The target is a hydroxyisourate hydrolase from an unclassified *Acidisoma* species, and the binder is a nanobody.

Target sequence: MSADATKGRLSLHVLDTARGRAGDGLAFTLARIDAAGDRVMLGHWMTDEGGRWLLDQTVIPLEAATYEVVFEADAYQRRLGQDSFYDRIAIRFRVTEPSGHYHIPLILSPYGYSTYRGG

Starting nanobody: QVQLQESGGGLVQAGGSLRLSCTYSGQISSIILLGWFRQAPGKERETVATILASDNYAQYADAVKGRFTISRDNAKDTVYLEMNSLKPEDTAVYYCASIDITEDGDFERNWGQGTQVTVSS

The structures described here, and the direction of every change in binding, are computed predictions that no measurement has confirmed.

### Y57P with F107I

Numbering runs sequentially along each chain. This design pairs Y57P in CDR2 with F107I in CDR3, and it ranks far lower than the starting nanobody, which remains the template. In the template, Tyr57 packs against the target's Tyr111, while Phe107 sits among the target's His13, Val14, Leu15 and Pro105. With both changed, the prediction gives no trustworthy placement for either new residue. Losing two aromatic side chains at once may be the cause, but the pair cannot show which loss matters more.

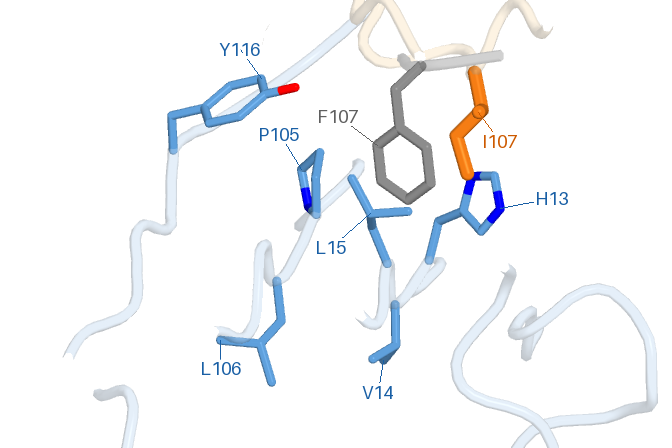
F107I laid onto the earlier design's pose, with the old side chain gray, the new one orange and target residues including His13, Val14, Leu15 and Pro105 blue. Only one of the repeated predictions is pictured each time, with dashes for its possible hydrogen bonds; the discussion ignores those that don't recur across predictions.

### L52D

The substitution L52D, in CDR2, gives a design that ranks lower, so the template stands. Leu52 packs on the target's Thr17. Asp52 finds no lasting partner on the target, and the binder's Ile32 also loses its contact with the target's Leu15. A short, charged side chain probably cannot replace the leucine's nonpolar contact.

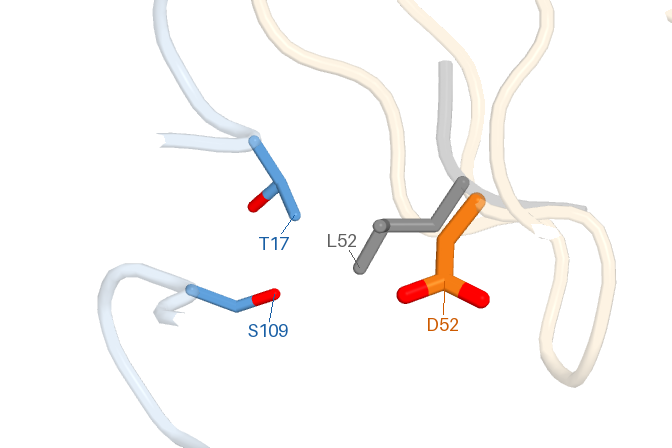
L52D beside the target's Thr17 and Ser109.

### L52E

Here the same CDR2 residue becomes glutamate, L52E. Predicted affinity rises, and this design becomes the template. Where Leu52 packs on the target's Thr17, Glu52 forms hydrogen bonds to both Thr17 and Ser109. Glutamate carries the same charge as aspartate but is one carbon longer, which may be what lets it reach these polar partners.

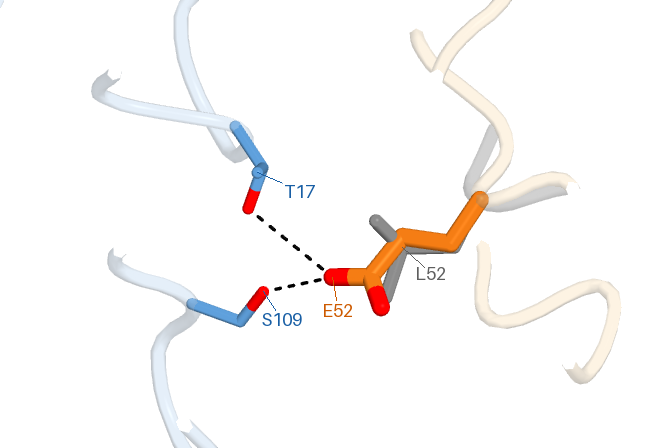
L52E beside the target's Thr17 and Ser109.

### T50I

T50I replaces a small polar residue of CDR2 with a nonpolar one. Predicted binding is reduced, and the template is kept. The side chain of Thr50 hydrogen-bonds to the backbone of the target's Thr17; Ile50 instead packs on Thr17, Ala18 and Gly20. Nearby, Glu52 loses its hydrogen bond to Thr17, and Phe107 its contact with the target's Ile107. The added nonpolar contact seemingly does not repay the lost polar ones.

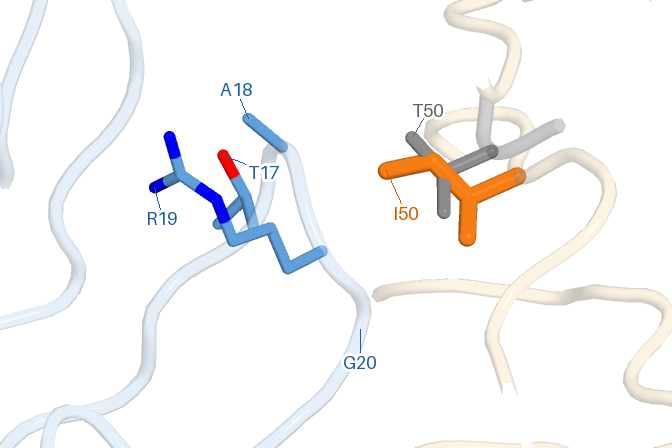
T50I beside the target's Thr17, Ala18, Arg19 and Gly20.

### F107N

In CDR3, F107N swaps an aromatic side chain for a small polar one. The design ranks far lower and is not carried forward. Phe107 packs on the target's His13, Val14, Leu15 and Ile107, and the prediction cannot place Asn107 with any confidence. Asparagine is probably too small and too polar to fill this largely nonpolar site.

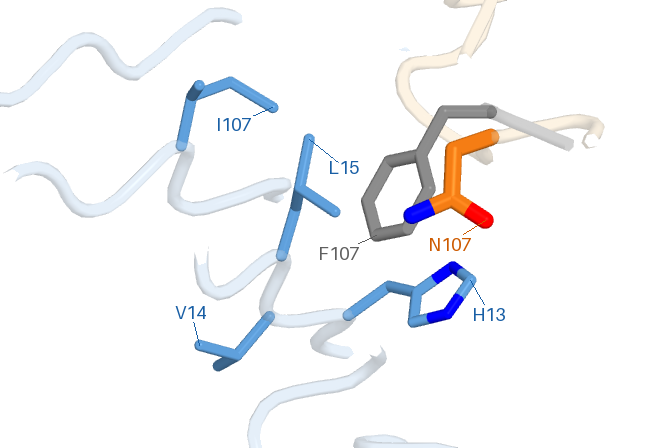
F107N laid onto the earlier design's pose, near the target's His13, Val14, Leu15 and Ile107.

### E52P

E52P returns to CDR2 and removes the glutamate. Predicted binding is essentially unchanged, and the template stays. Glu52 hydrogen-bonds to the target's Thr17 and Ser109, whereas Pro52 keeps no stable contact with the target. The contacts do not explain this result, which cautions against crediting glutamate's advantage to its hydrogen bonds alone.

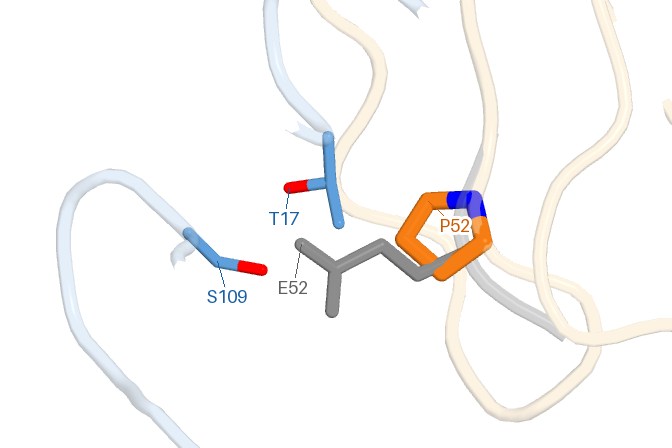
E52P beside the target's Thr17 and Ser109.

### I32W

I32W puts a large aromatic residue into CDR1. Predicted affinity falls sharply, and the template remains in place. Ile32 packs on the target's Leu15 and Ile107; for Trp32, no reliable position emerges. Tryptophan is nonpolar enough for such neighbors, so its size is the likelier problem.

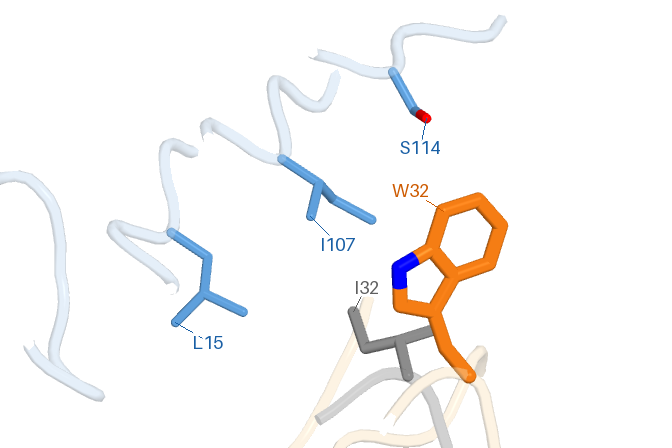
I32W near the target's Leu15, Ile107 and Ser114.

### T50R

With T50R, the CDR2 threonine gives way to a long, positively charged side chain. This design ranks far lower than the template, which is retained. Thr50 hydrogen-bonds to the backbone of the target's Thr17, but the pose of Arg50 is too uncertain to read. Bulk, or positive charge near the target's Arg19 and Arg21, may be to blame.

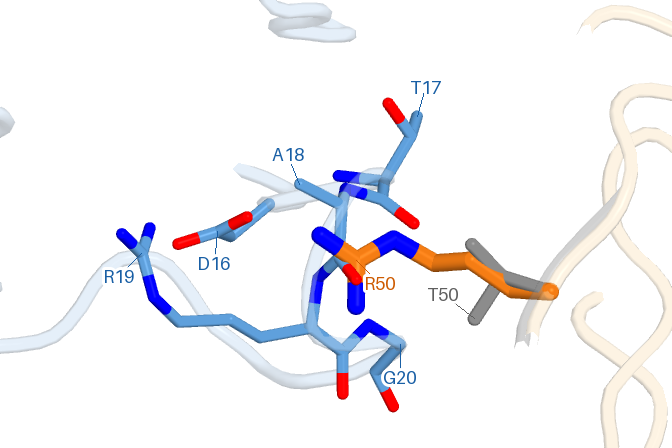
T50R laid onto the earlier design's pose, near the target's Asp16, Thr17, Ala18, Arg19 and Gly20.

### E52L with I101V

This design combines E52L in CDR2 with I101V in CDR3. It ranks lower, and the template does not change. Leu52 packs on the target's Thr17 but gives up glutamate's hydrogen bonds to Thr17 and Ser109. At 101, isoleucine and valine alike make only marginal contact with the target's Tyr116. The lost polar contacts may matter, though the pair leaves each substitution's share open.

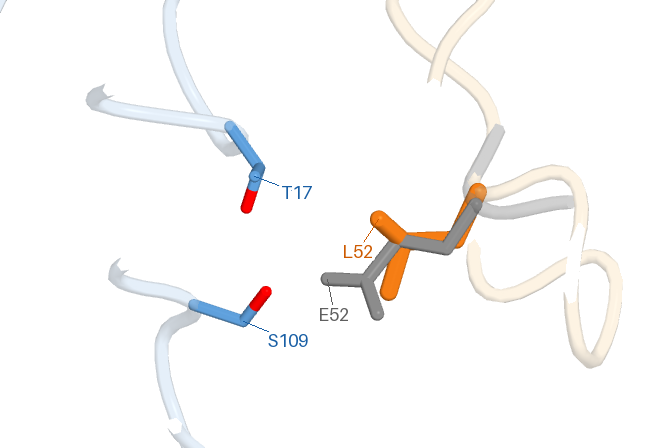
E52L beside the target's Thr17 and Ser109.

### I99W

I99W enlarges a nonpolar residue in CDR3. The design ranks higher and is the new template. Ile99 packs on the target's Leu15 and Gly20; Trp99 keeps both contacts, adds Arg21, and hydrogen-bonds to the backbone of Gly20. The binder's Asp106 no longer packs on His13, while its Arg109 no longer lies close to the like-charged Arg21. Tryptophan's larger surface plausibly accounts for the gain.

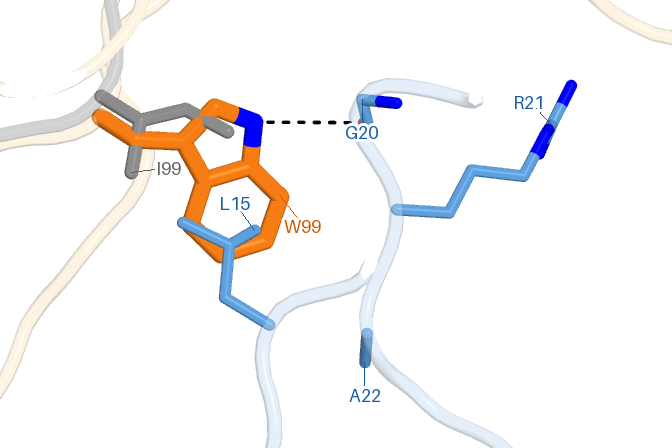
I99W among the target's Leu15, Gly20, Arg21 and Ala22.

### F107N with R109Y

Two CDR3 substitutions come together here, F107N and R109Y. Predicted binding is greatly reduced, and the template holds. Phe107 packs on the target's His13, Val14, Leu15, Pro105 and Ile107, while Arg109 has no stable target contact in the template. Neither replacement can be placed confidently. Loss of the phenylalanine fits the result, since F107N alone also ranks far lower; what R109Y adds is unknown.

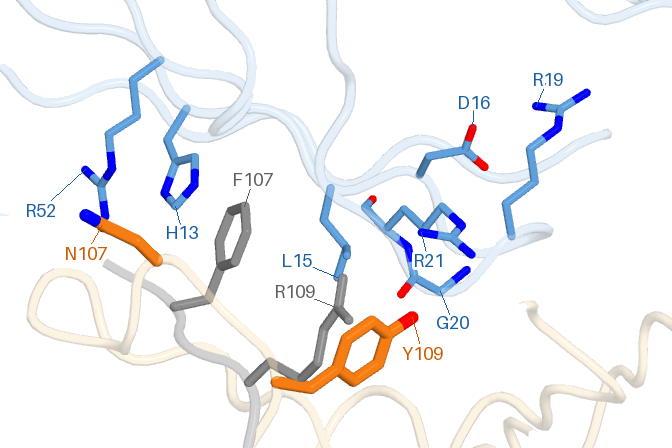
F107N and R109Y laid onto the earlier design's pose, with target residues including His13, Leu15, Gly20, Arg21 and Arg52.

### E52L

E52L now stands alone, on the template that carries Trp99. Predicted affinity falls, and the template is unchanged. Leu52 again packs on the target's Thr17 in place of glutamate's hydrogen bonds to Thr17 and Ser109. This substitution is therefore enough to lower the ranking without any change at 101. A nonpolar side chain seems a poorer match for these two hydroxyl-bearing residues.

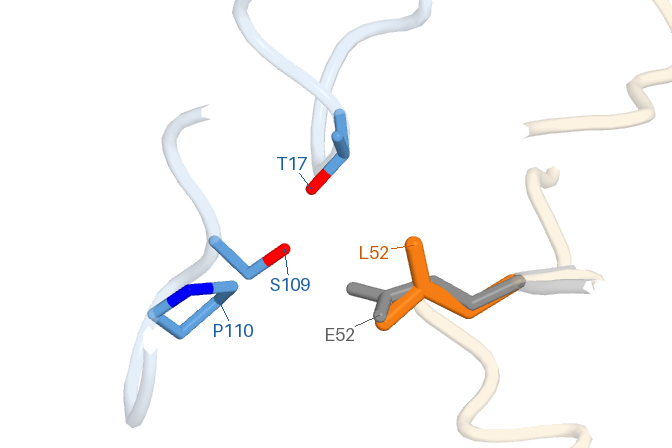
E52L beside the target's Thr17, Ser109 and Pro110.

### I101M

I101M, in CDR3, exchanges one nonpolar side chain for a longer one. The design ranks level with the template, which stays. Ile101 has only a marginal contact with the target's Tyr116, and Met101 packs on it properly. Trp99 also gains contact with the target's Ala22, but Ile32 loses Leu15. These gains and losses may offset one another.

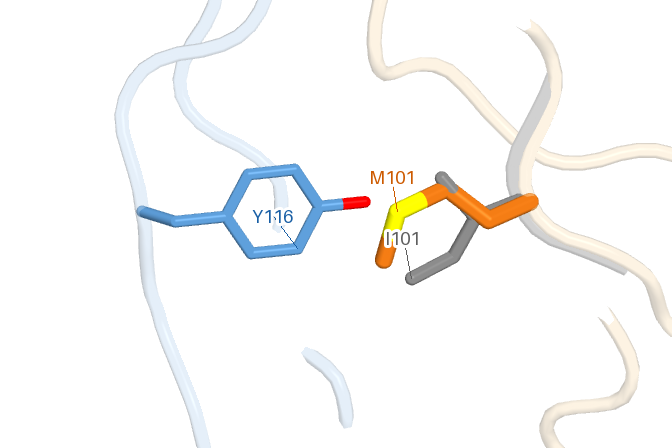
I101M beside the target's Tyr116.

### L33T with F107N

This design joins L33T in CDR1 to F107N in CDR3. It ranks far lower, leaving the template as it was. Leu33 packs on the target's Thr17, and Phe107 on His13, Val14, Leu15, Pro105 and Ile107; the prediction settles on no dependable position for either replacement. Asparagine's poor match to the nonpolar site could suffice, so the effect of L33T stays hidden.

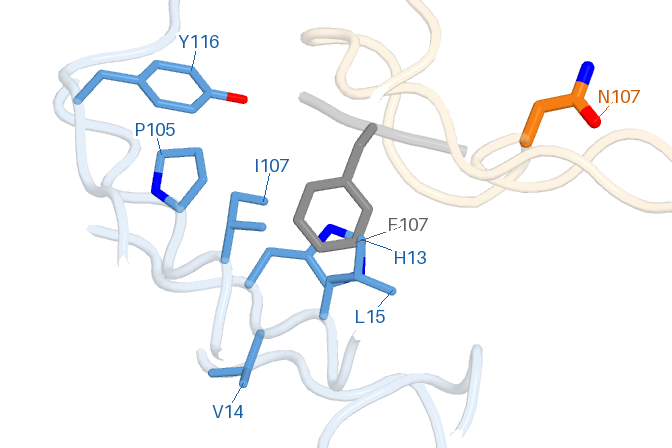
F107N laid onto the earlier design's pose, near the target's His13, Val14, Leu15, Pro105, Ile107 and Tyr116.

### I32P with G105L

I32P in CDR1 is combined with G105L in CDR3. Predicted affinity drops steeply, and the template is kept. Pro32 still packs on the target's Ile107 but loses Leu15. Leu105 keeps the backbone hydrogen bond to Tyr116 and adds packing on Gly118. The lost Leu15 contact is one possible reason, but the contacts hardly explain so large a fall, and the two substitutions cannot be separated.

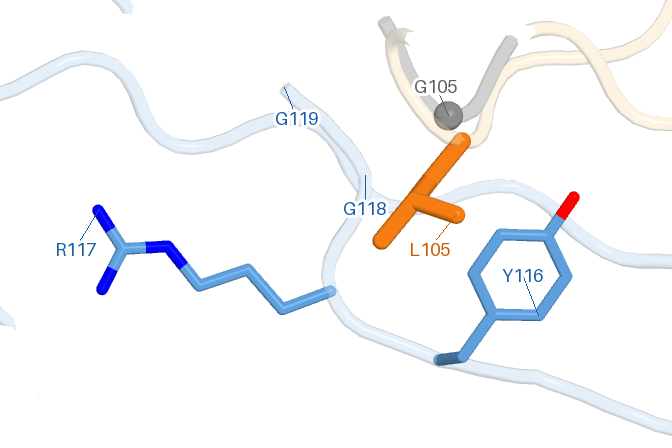
G105L near the target's Tyr116, Arg117, Gly118 and Gly119.

### Y57S with G105R

Y57S in CDR2 is paired with G105R in CDR3. Predicted binding is improved, and this design becomes the template. Tyr57 packs on the target's Pro110, a contact Ser57 does not replace. Arg105 keeps the backbone hydrogen bond to Tyr116, and its long side chain packs on Tyr116 and Gly118. That added contact may outweigh the loss at 57, though only the pair has been tested.

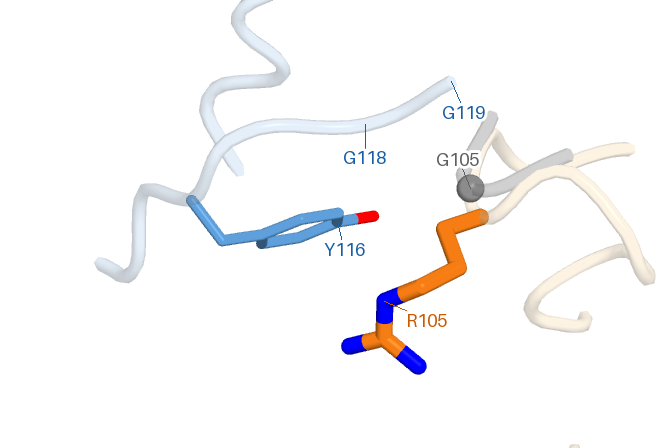
G105R beside the target's Tyr116, Gly118 and Gly119.

### T50N

T50N exchanges one small polar residue of CDR2 for another. Predicted binding is about the same, so the template stands. Thr50 hydrogen-bonds to the backbone of the target's Thr17 and Ala18; Asn50 keeps only the bond to Ala18. Phe37 gains contact with Arg21, and Trp99 with Ala22, while Phe107 loses Ile107. Preserving a polar side chain of modest size may be why little changes.

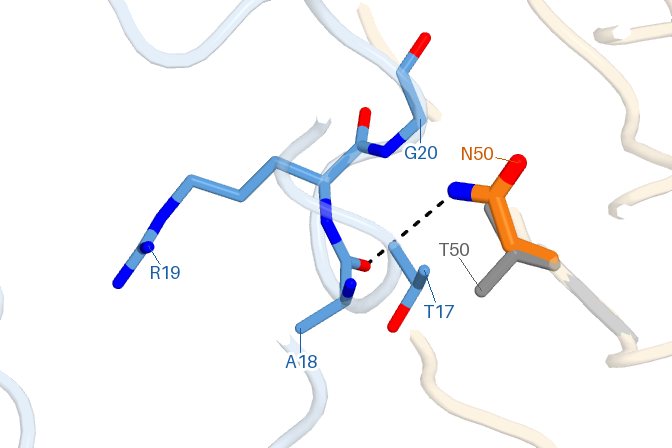
T50N beside the target's Thr17, Ala18, Arg19 and Gly20.

### The best design

The best design carries L52E, Y57S, I99W and G105R, and it ranks far higher than the starting nanobody.

Final sequence: QVQLQESGGGLVQAGGSLRLSCTYSGQISSIILLGWFRQAPGKERETVATIEASDNSAQYADAVKGRFTISRDNAKDTVYLEMNSLKPEDTAVYYCASWDITEDRDFERNWGQGTQVTVSS

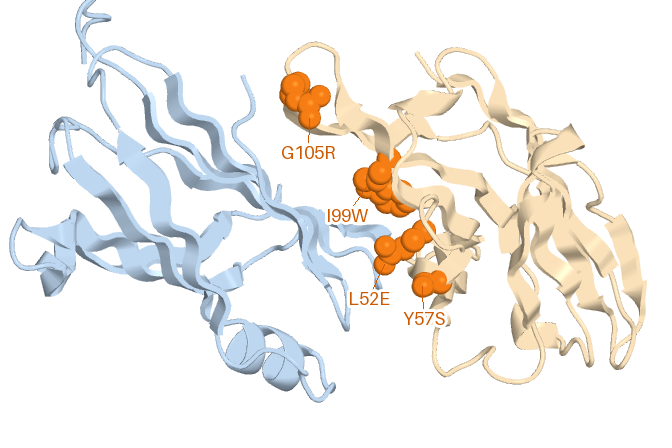
The whole final complex, with the target pale blue, the binder pale orange and the side chains that differ from the start shown as orange spheres.

### What this target wants from a binder

The predictions favor an aromatic anchor at 107, where phenylalanine packs among the target's His13, Val14, Leu15, Pro105 and Ile107. Asparagine there ranks far lower even alone; isoleucine was tried only alongside Y57P. Position 99 favors a broad aromatic side chain, tryptophan, against Leu15 and Gly20. Position 32 suits isoleucine, and tryptophan is best avoided; proline's effect is unclear because it came with G105L.

Position 50 calls for a small polar side chain that can hydrogen-bond to the target's backbone at Thr17 or Ala18. Threonine and asparagine rank alike, isoleucine lower and arginine far lower. At 52, glutamate is favored over leucine, and aspartate ranks below leucine. Proline matches glutamate without its contacts, so the hydrogen bonds are not the whole story.

Arginine at 105 looks promising against Tyr116 and Gly118, but was tested only with Y57S. Position 101 tolerates methionine and offers little to gain. Asp106 forms a salt bridge with the target's Arg52 and hydrogen bonds to His13 and His103; no substitution tests it, but its charge suits these partners, and keeping it is the cautious choice.